Target, a cupin from Pseudomonadota (possibly one domain of the protein): MLLPHITTDEHGHSLLGEVDLNMEPLGGFGGRDATYFRRIQAATQDVEYWRIGHALPGHFVDFAPTGASTFFAVFSGQMHMTVSNGESVQLARGDMMLAQDIAGQGHMTRFIGQEPCTYLMITMPGGFK

Starting binder, a 124-residue nanobody: QVQLQESGGGLVQTGGSLRLSCKASGRTSSIYNIAWSRQAPGKQREFVASIYFRTNIMYYSGSVKGRFTVSRDNAKETVYLQMNDLKPEDSAVYYCAATDEEVSRGQIDYFAYWGRGTQVTVSS

Modelled complex:
């Protein structure tokens, strides 16, 4: 499962790429059809804290680093993130991404569309495993 | 197994708009990702935008600076590229490409299915 991924290069510029969550089967028992088995991320992540964000359309967060590895999940609305070279990614309901632009210029976020954006932020002090 | 056909190219003046379409046919339920790229004469092919079918995550190159929007219509099996505020440097042949495997947007050369392209020409 590939997600949007923001990192920092050797010059302090943010980069937009992708990261694989490395999903693996989480076993089913009792002779169920294989179409019912679940998948789970192979690695366990250490969480410092999480918060719910809520932003109105048109809200803007200028370029800033995250300070720590941060996972985002969007519940509603739309989030548009731009990195140092002007590349961007747009996330909507059900989308997830990993921000690891801990230092340097960081990224810019714009909340777009017509609906408020409600999202989850999870801070991971040990990074992404 | 998947066929792609671009349409909607043409001649437009600077500041104008066009909407490109990428019509998919064949085994379209297997599509993982569709991406737009472009190539001007004498230049390397350049990523423009992409949309992931399972998540609807959309990526854009810095060269389009929020002027372009990718979208899809599942009922019509079509991906669109809305191009606004067009500039002469946007003149190119625009291609759509698809993969039925989990291939990163940064690896577009590994996409298995390609359209024939549609010409966009932006005049001063």

Residues are numbered sequentially along each chain, without an antibody numbering scheme. The site spans the target's N-terminal residues Met1 to Pro4, a strand carrying Leu16 to Asp20, and the stretch from Glu87 to Asp95. Binder Met58 and Tyr60 pair backbone to backbone with target Gln90 and Ser88, while binder Ile57 packs against target Pro4, Leu91 and Asp95. Binder Tyr52, Tyr59, Ser104 and Arg105 all hydrogen-bond to target Glu18, and Tyr59 also lies against target Pro4, Leu16 and Val89.

All structures and changes in binding described here are computational predictions, not measurements. Each variant is compared with the parent sequence, meaning the best design up to that point.

## Variant 1

With Y52A, E102D and S104P, the variant ranks far lower. No reliable binding arrangement emerges, so only the old contacts offer clues. Alanine and proline lack the hydroxyls with which binder Tyr52 and Ser104 bond to target Glu18, and aspartate has less reach than Glu102 toward the backbone of target Met1 and Leu2. Any of these could contribute.

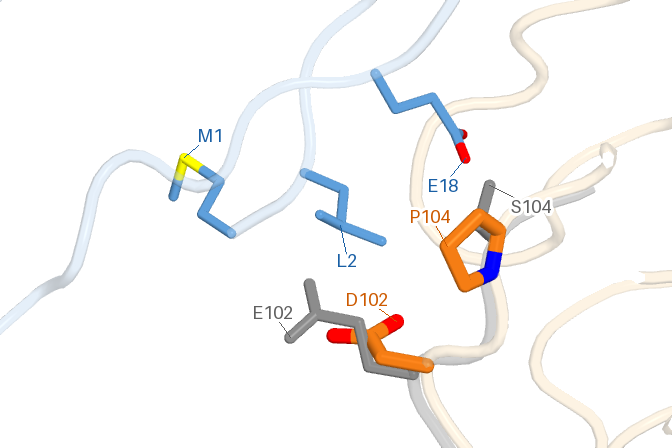
E102D and S104P near target Met1, Leu2 and Glu18, with old side chains gray, new ones orange and target residues blue. In every panel, a dashed line is a polar contact in that particular model; only those that persist from model to model count as bonds in the text.

## Variant 2

N56Y and R105Y together rank far higher, and both enter the parent sequence. Binder Tyr105 keeps the arginine's hydrogen bonds to target Leu16 and Glu18, trades the salt bridge with target Glu87 for a hydrogen bond, and adds packing on target Gly17 and Glu18. A flat ring plausibly suits the exposed strand at a glycine. Binder residue 56 only grazes target Gln90 and Asp95 either way, so the contacts point to Tyr105, although the edits are not separated.

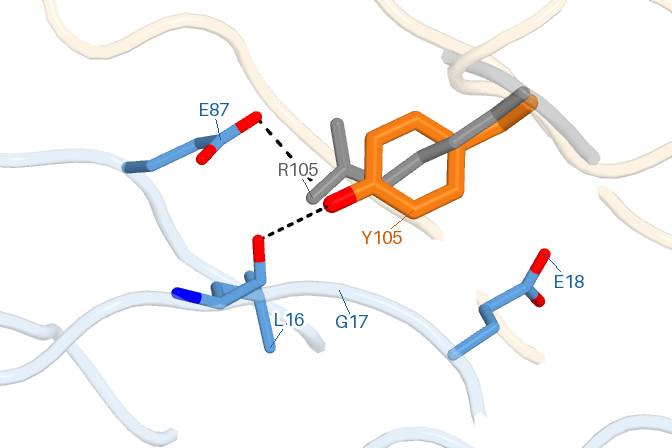
R105Y beside target Leu16, Gly17, Glu18 and Glu87.

## Variant 3

E102Y alone ranks far lower. Binder Glu102 hydrogen-bonds to the backbone of target Met1, despite lying near the like charge of target Asp20. Tyrosine removes that charge, packs on target Leu2 and bonds to target Glu18, but loses the Met1 bond. Holding the target's N-terminus may matter more than these apparent gains.

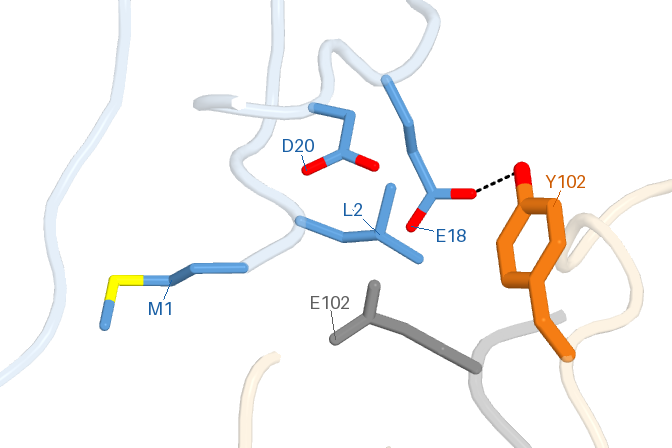
E102Y with target Met1, Leu2, Glu18 and Asp20.

## Variant 4

The combination of Y56F, M58A and Y105R ranks far lower. Binder Phe56 gains contact with target Ala92 and Asp95, while Ala58 keeps its backbone bond to target Gln90 but no longer packs against it. Binder Arg105 restores the salt bridge to target Glu87 and packs on target Leu16 instead of Gly17 and Glu18. Lost packing at binder position 58, 105 or both is a likely cause.

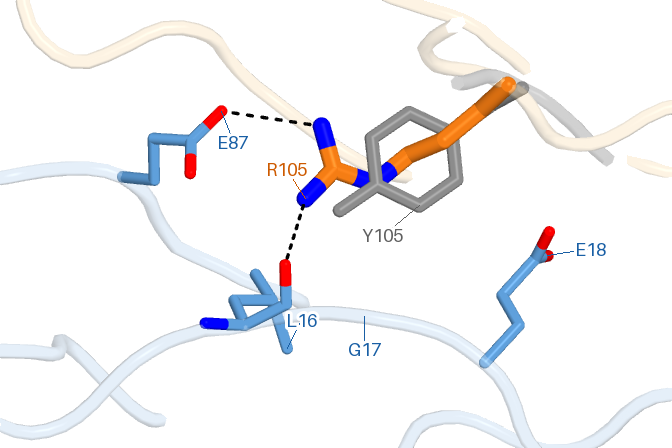
Y105R next to target Leu16, Gly17, Glu18 and Glu87.

## Variant 5

Y52L, I57Y and M58V, all in CDR2, give a variant that ranks far lower. Its placement on the target is too uncertain to read new contacts. Leucine cannot replace binder Tyr52's hydrogen bond to target Glu18, and the other edits reshape the residues lying against target Pro4, Gln90, Leu91 and Asp95.

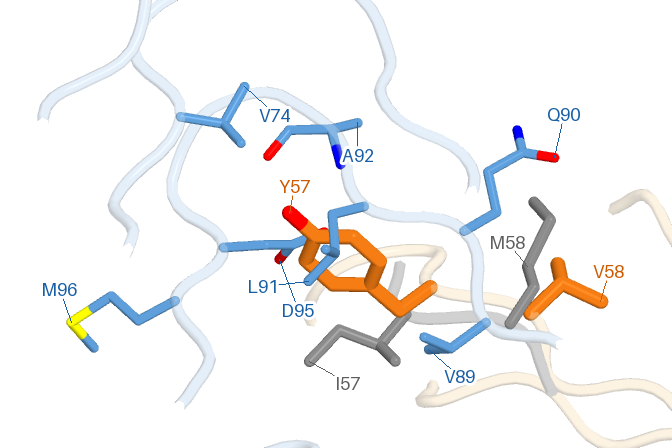
I57Y and M58V laid onto the parent's pose, with target Val74, Val89 to Ala92, Asp95 and Met96.

## Variant 6

The single edit Y52R ranks higher and is carried forward. Where binder Tyr52 offers a hydrogen bond to target Glu18, arginine forms a salt bridge, and it also packs on target Leu2 and bonds to its backbone. A long, positive side chain with several donors appears well suited to engaging the acid and the N-terminal strand at once.

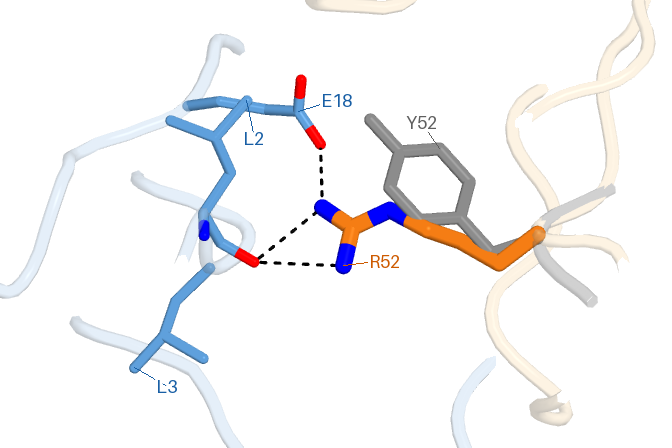
Y52R alongside target Leu2, Leu3 and Glu18.

## Variant 7

Adding Y56N, M58W and V103W yields a variant that ranks far lower, with no dependable model of the complex. In the parent sequence, binder Tyr56 rests on target Ala92, Met58 lies along target Gln90, and Val103 just brushes target Leu2. The tryptophans may be too bulky, but no contacts are available to confirm this.

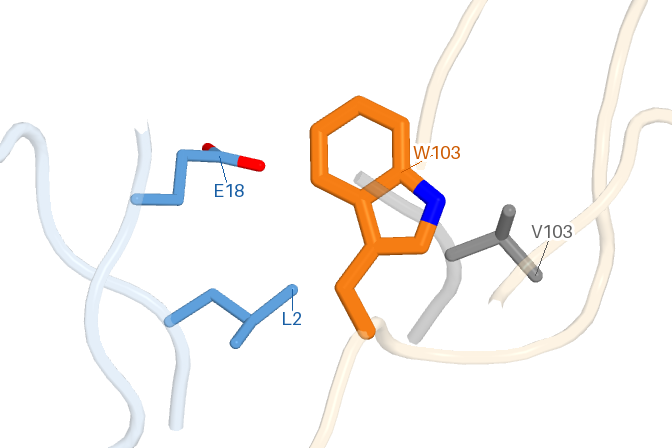
V103W laid onto the parent's pose, near target Leu2 and Glu18.

## Variant 8

M58K, S104R and G106Y rank higher as a set, and all three are retained. Binder Lys58 preserves both the backbone bond and the packing with target Gln90, as suits another long, unbranched side chain. Binder Arg104 exchanges serine's hydrogen bond to target Glu18 for packing on target Leu2 and Glu18. Binder Tyr106 reaches target Gly17, where the glycine had no stable contact. Broader CDR3 packing and added positive charge near an acidic surface may both help.

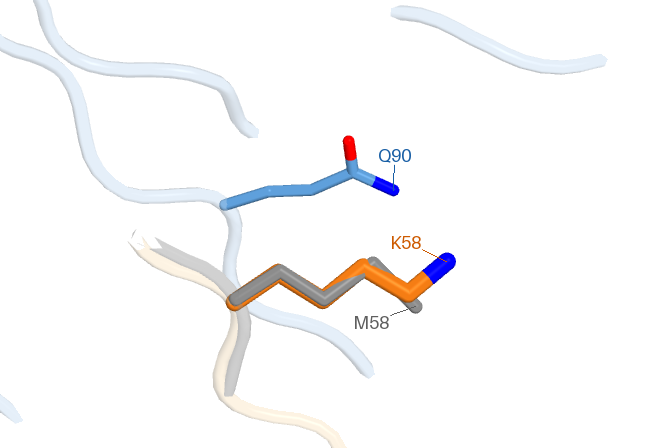
M58K against target Gln90.

## Variant 9

The pair Y32K and T55Y ranks far lower. Binder Lys32 loses a marginal contact with target Leu2, and the binder shifts. Its Tyr55, formerly a threonine skimming target Asp95, now packs on target Pro4, Val89, Leu91 and Asp95 and takes over the backbone bond to target Gln90. Binder Arg54 gains bonds to target Gly94 and Asp95, and Tyr56 packs on target Gln90. However, binder Lys58 loses Gln90 and Ile57 loses its packing on Asp95, suggesting that the new contacts displace a better strand alignment.

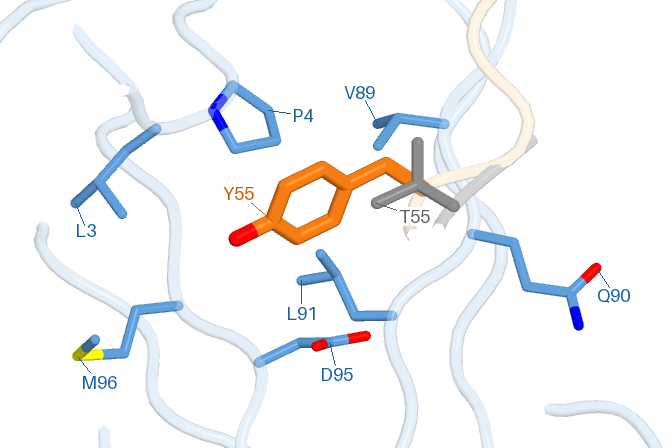
T55Y with the old binder laid onto the new pose, showing target Leu3, Pro4, Val89 to Leu91, Asp95 and Met96.

## Variant 10

With I57R, V103F and R104K, the design ranks far lower and has no trustworthy pose. Arginine brings a charge to where binder Ile57 meets the nonpolar target Pro4 and Leu91, a plausible mismatch. The other edits alter binder residues near target Leu2 and Glu18 and may share responsibility.

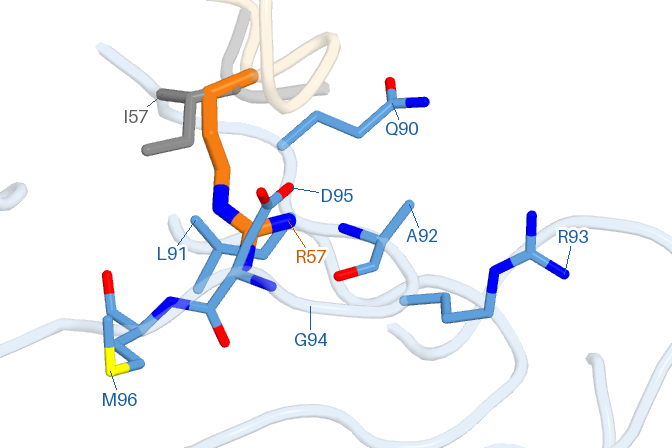
I57R laid onto the parent's pose, beside target Gln90 through Met96.

## Variant 11

Y56S ranks about level with the parent sequence and is not adopted. Binder Tyr56 packs on target Ala92 and bonds to target Asp95 through its backbone. Serine gives up the packing but still hydrogen-bonds to Asp95, so the ring appears dispensable.

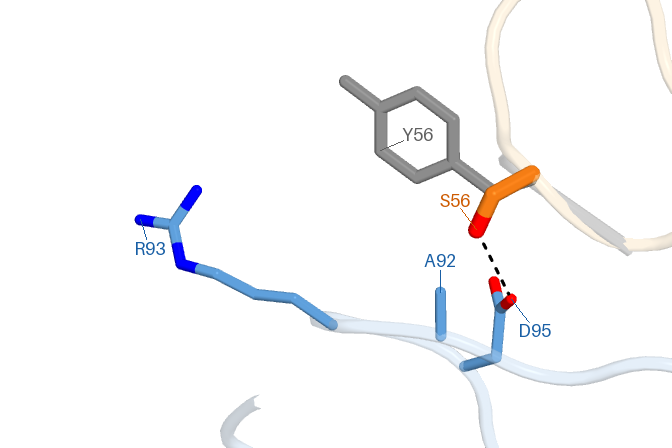
Y56S near target Ala92, Arg93 and Asp95.

## Variant 12

Combining R52K, Y56N and I57T gives a variant that ranks far lower. Binder Lys52 keeps the salt bridge to target Glu18 and the bond to target Leu2, but not the packing on Leu2. Binder Asn56 loses its hold on target Ala92 and Asp95, and Thr57 no longer packs on target Pro4, Leu91 or Asp95. Binder Thr55 and Thr57 hydrogen-bond to Asp95, which seems a poor substitute for the nonpolar contact.

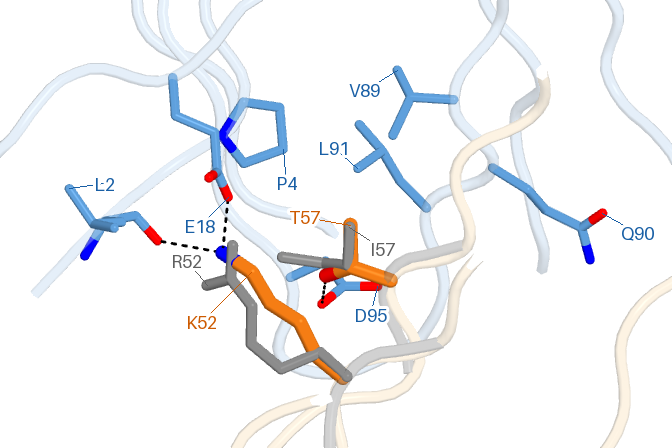
I57T and R52K with target Leu2, Pro4, Glu18, Val89 to Leu91 and Asp95.

## Variant 13

R52K paired with I57Y ranks lower. Binder Tyr57 keeps the isoleucine's contacts and adds packing and a hydrogen bond with target Met96, while binder Glu102 gains a bond to the backbone of target Leu2. Binder Lys52 retains only the salt bridge to target Glu18. Its lost grip on Leu2 may explain the decline, though a cost from the larger Tyr57 cannot be excluded.

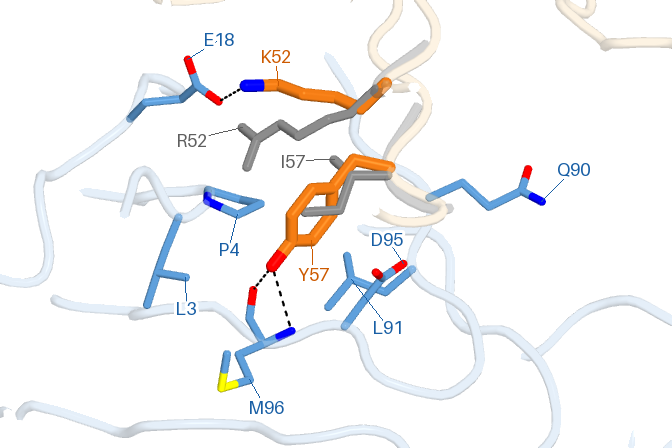
I57Y and R52K among target Leu3, Pro4, Glu18, Gln90, Leu91, Asp95 and Met96.

## Variant 14

The variant carrying R52G and Y56L ranks far lower. Glycine removes all of binder Arg52's contacts with target Leu2 and Glu18, while binder Leu56 leaves target Ala92 and only skims target Gln90 and Asp95. Since serine is tolerated at position 56, losing the arginine is probably the larger cost.

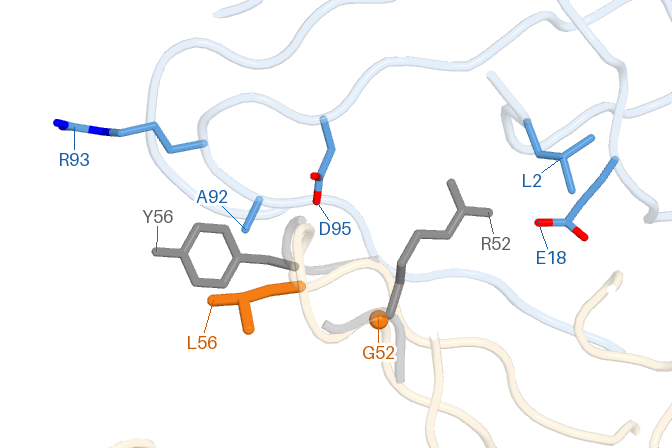
Y56L and R52G with target Leu2, Glu18, Ala92, Arg93 and Asp95.

## Variant 15

R54N, T55S and Y56N rank higher together and pass into the parent sequence. Binder Asn56 keeps the tyrosine's contacts with target Ala92 and Asp95 and adds a hydrogen bond to the backbone of target Arg93. Binder residue 54 still has no stable contact, and residue 55 remains at the fringe of target Asp95. Asn56 makes no such bond in the starting design or variant 12, so its new neighbors may help position it.

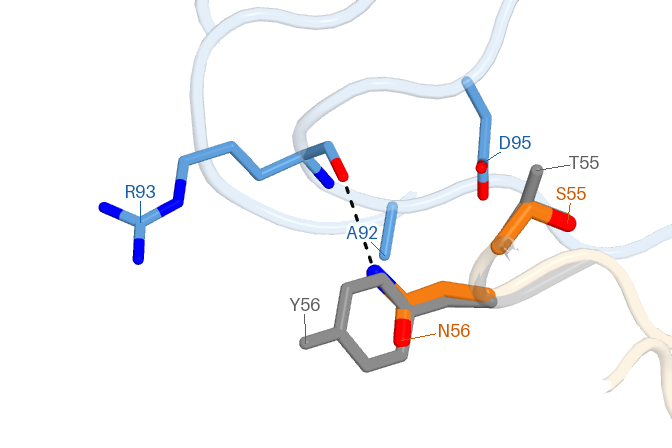
Y56N and T55S beside target Ala92, Arg93 and Asp95.

## Variant 16

D100T and Q107A leave the ranking essentially unchanged and are not kept. Neither CDR3 position makes lasting contact with the target before or after the edits, consistent with the neutral result.

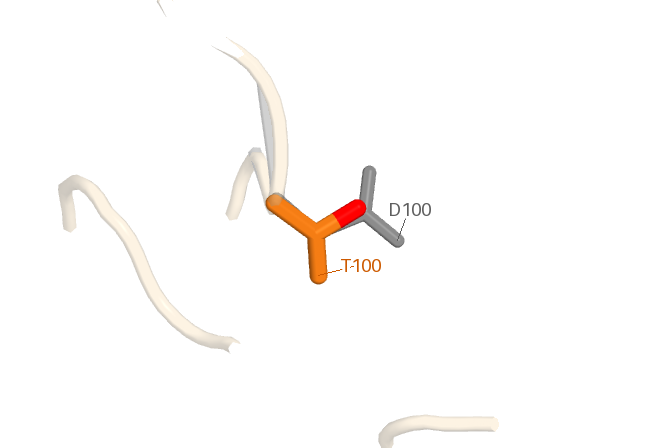
D100T, with no target residue close enough to be drawn.

## Final design and site preferences

Variant 15 is the best design overall and ranks far higher than the start, with a confidently predicted interface. It carries Y52R, R54N, T55S, M58K, S104R, R105Y and G106Y, and position 56 has returned to asparagine.

Final sequence: QVQLQESGGGLVQTGGSLRLSCKASGRTSSIYNIAWSRQAPGKQREFVASIRFNSNIKYYSGSVKGRFTVSRDNAKETVYLQMNDLKPEDSAVYYCAATDEEVRYYQIDYFAYWGRGTQVTVSS

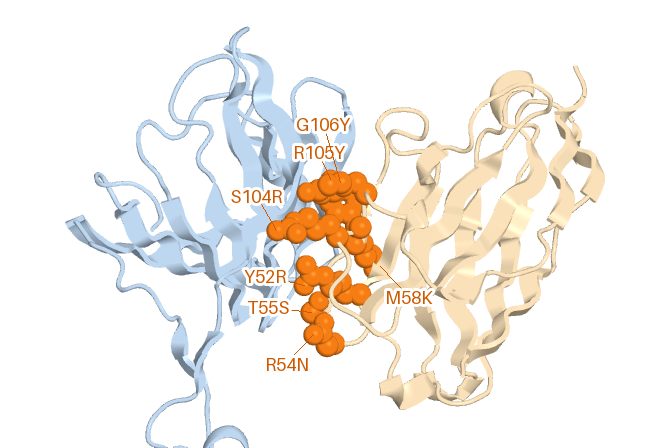
The final complex, with the target pale blue, the binder pale orange and side chains that differ from the start as orange spheres.

The predictions favor a binder that pairs its backbone with target Ser88 and Gln90 through positions 60 and 58, with a long, unbranched side chain at 58. Nonpolar Ile57 covers target Pro4 and Leu91, and Tyr59, never varied, combines packing with a bond to target Glu18. A small polar residue suffices at binder position 56.

The clearest preferences, each from a single edit, are arginine over tyrosine at binder position 52, bridging target Glu18 and Leu2, and glutamate over tyrosine at 102, holding target Met1. Combined edits support tyrosines at binder positions 105 and 106 over target Gly17, with Arg104 against target Leu2 and Glu18.

Less certainly, since these changes come only in combinations, the predictions argue against replacing binder Arg52, even with lysine, against polar or charged residues at 57, and against short or very bulky ones at 58. They also disfavor bulk at 55 that shifts the strand pairing, however many new contacts it brings.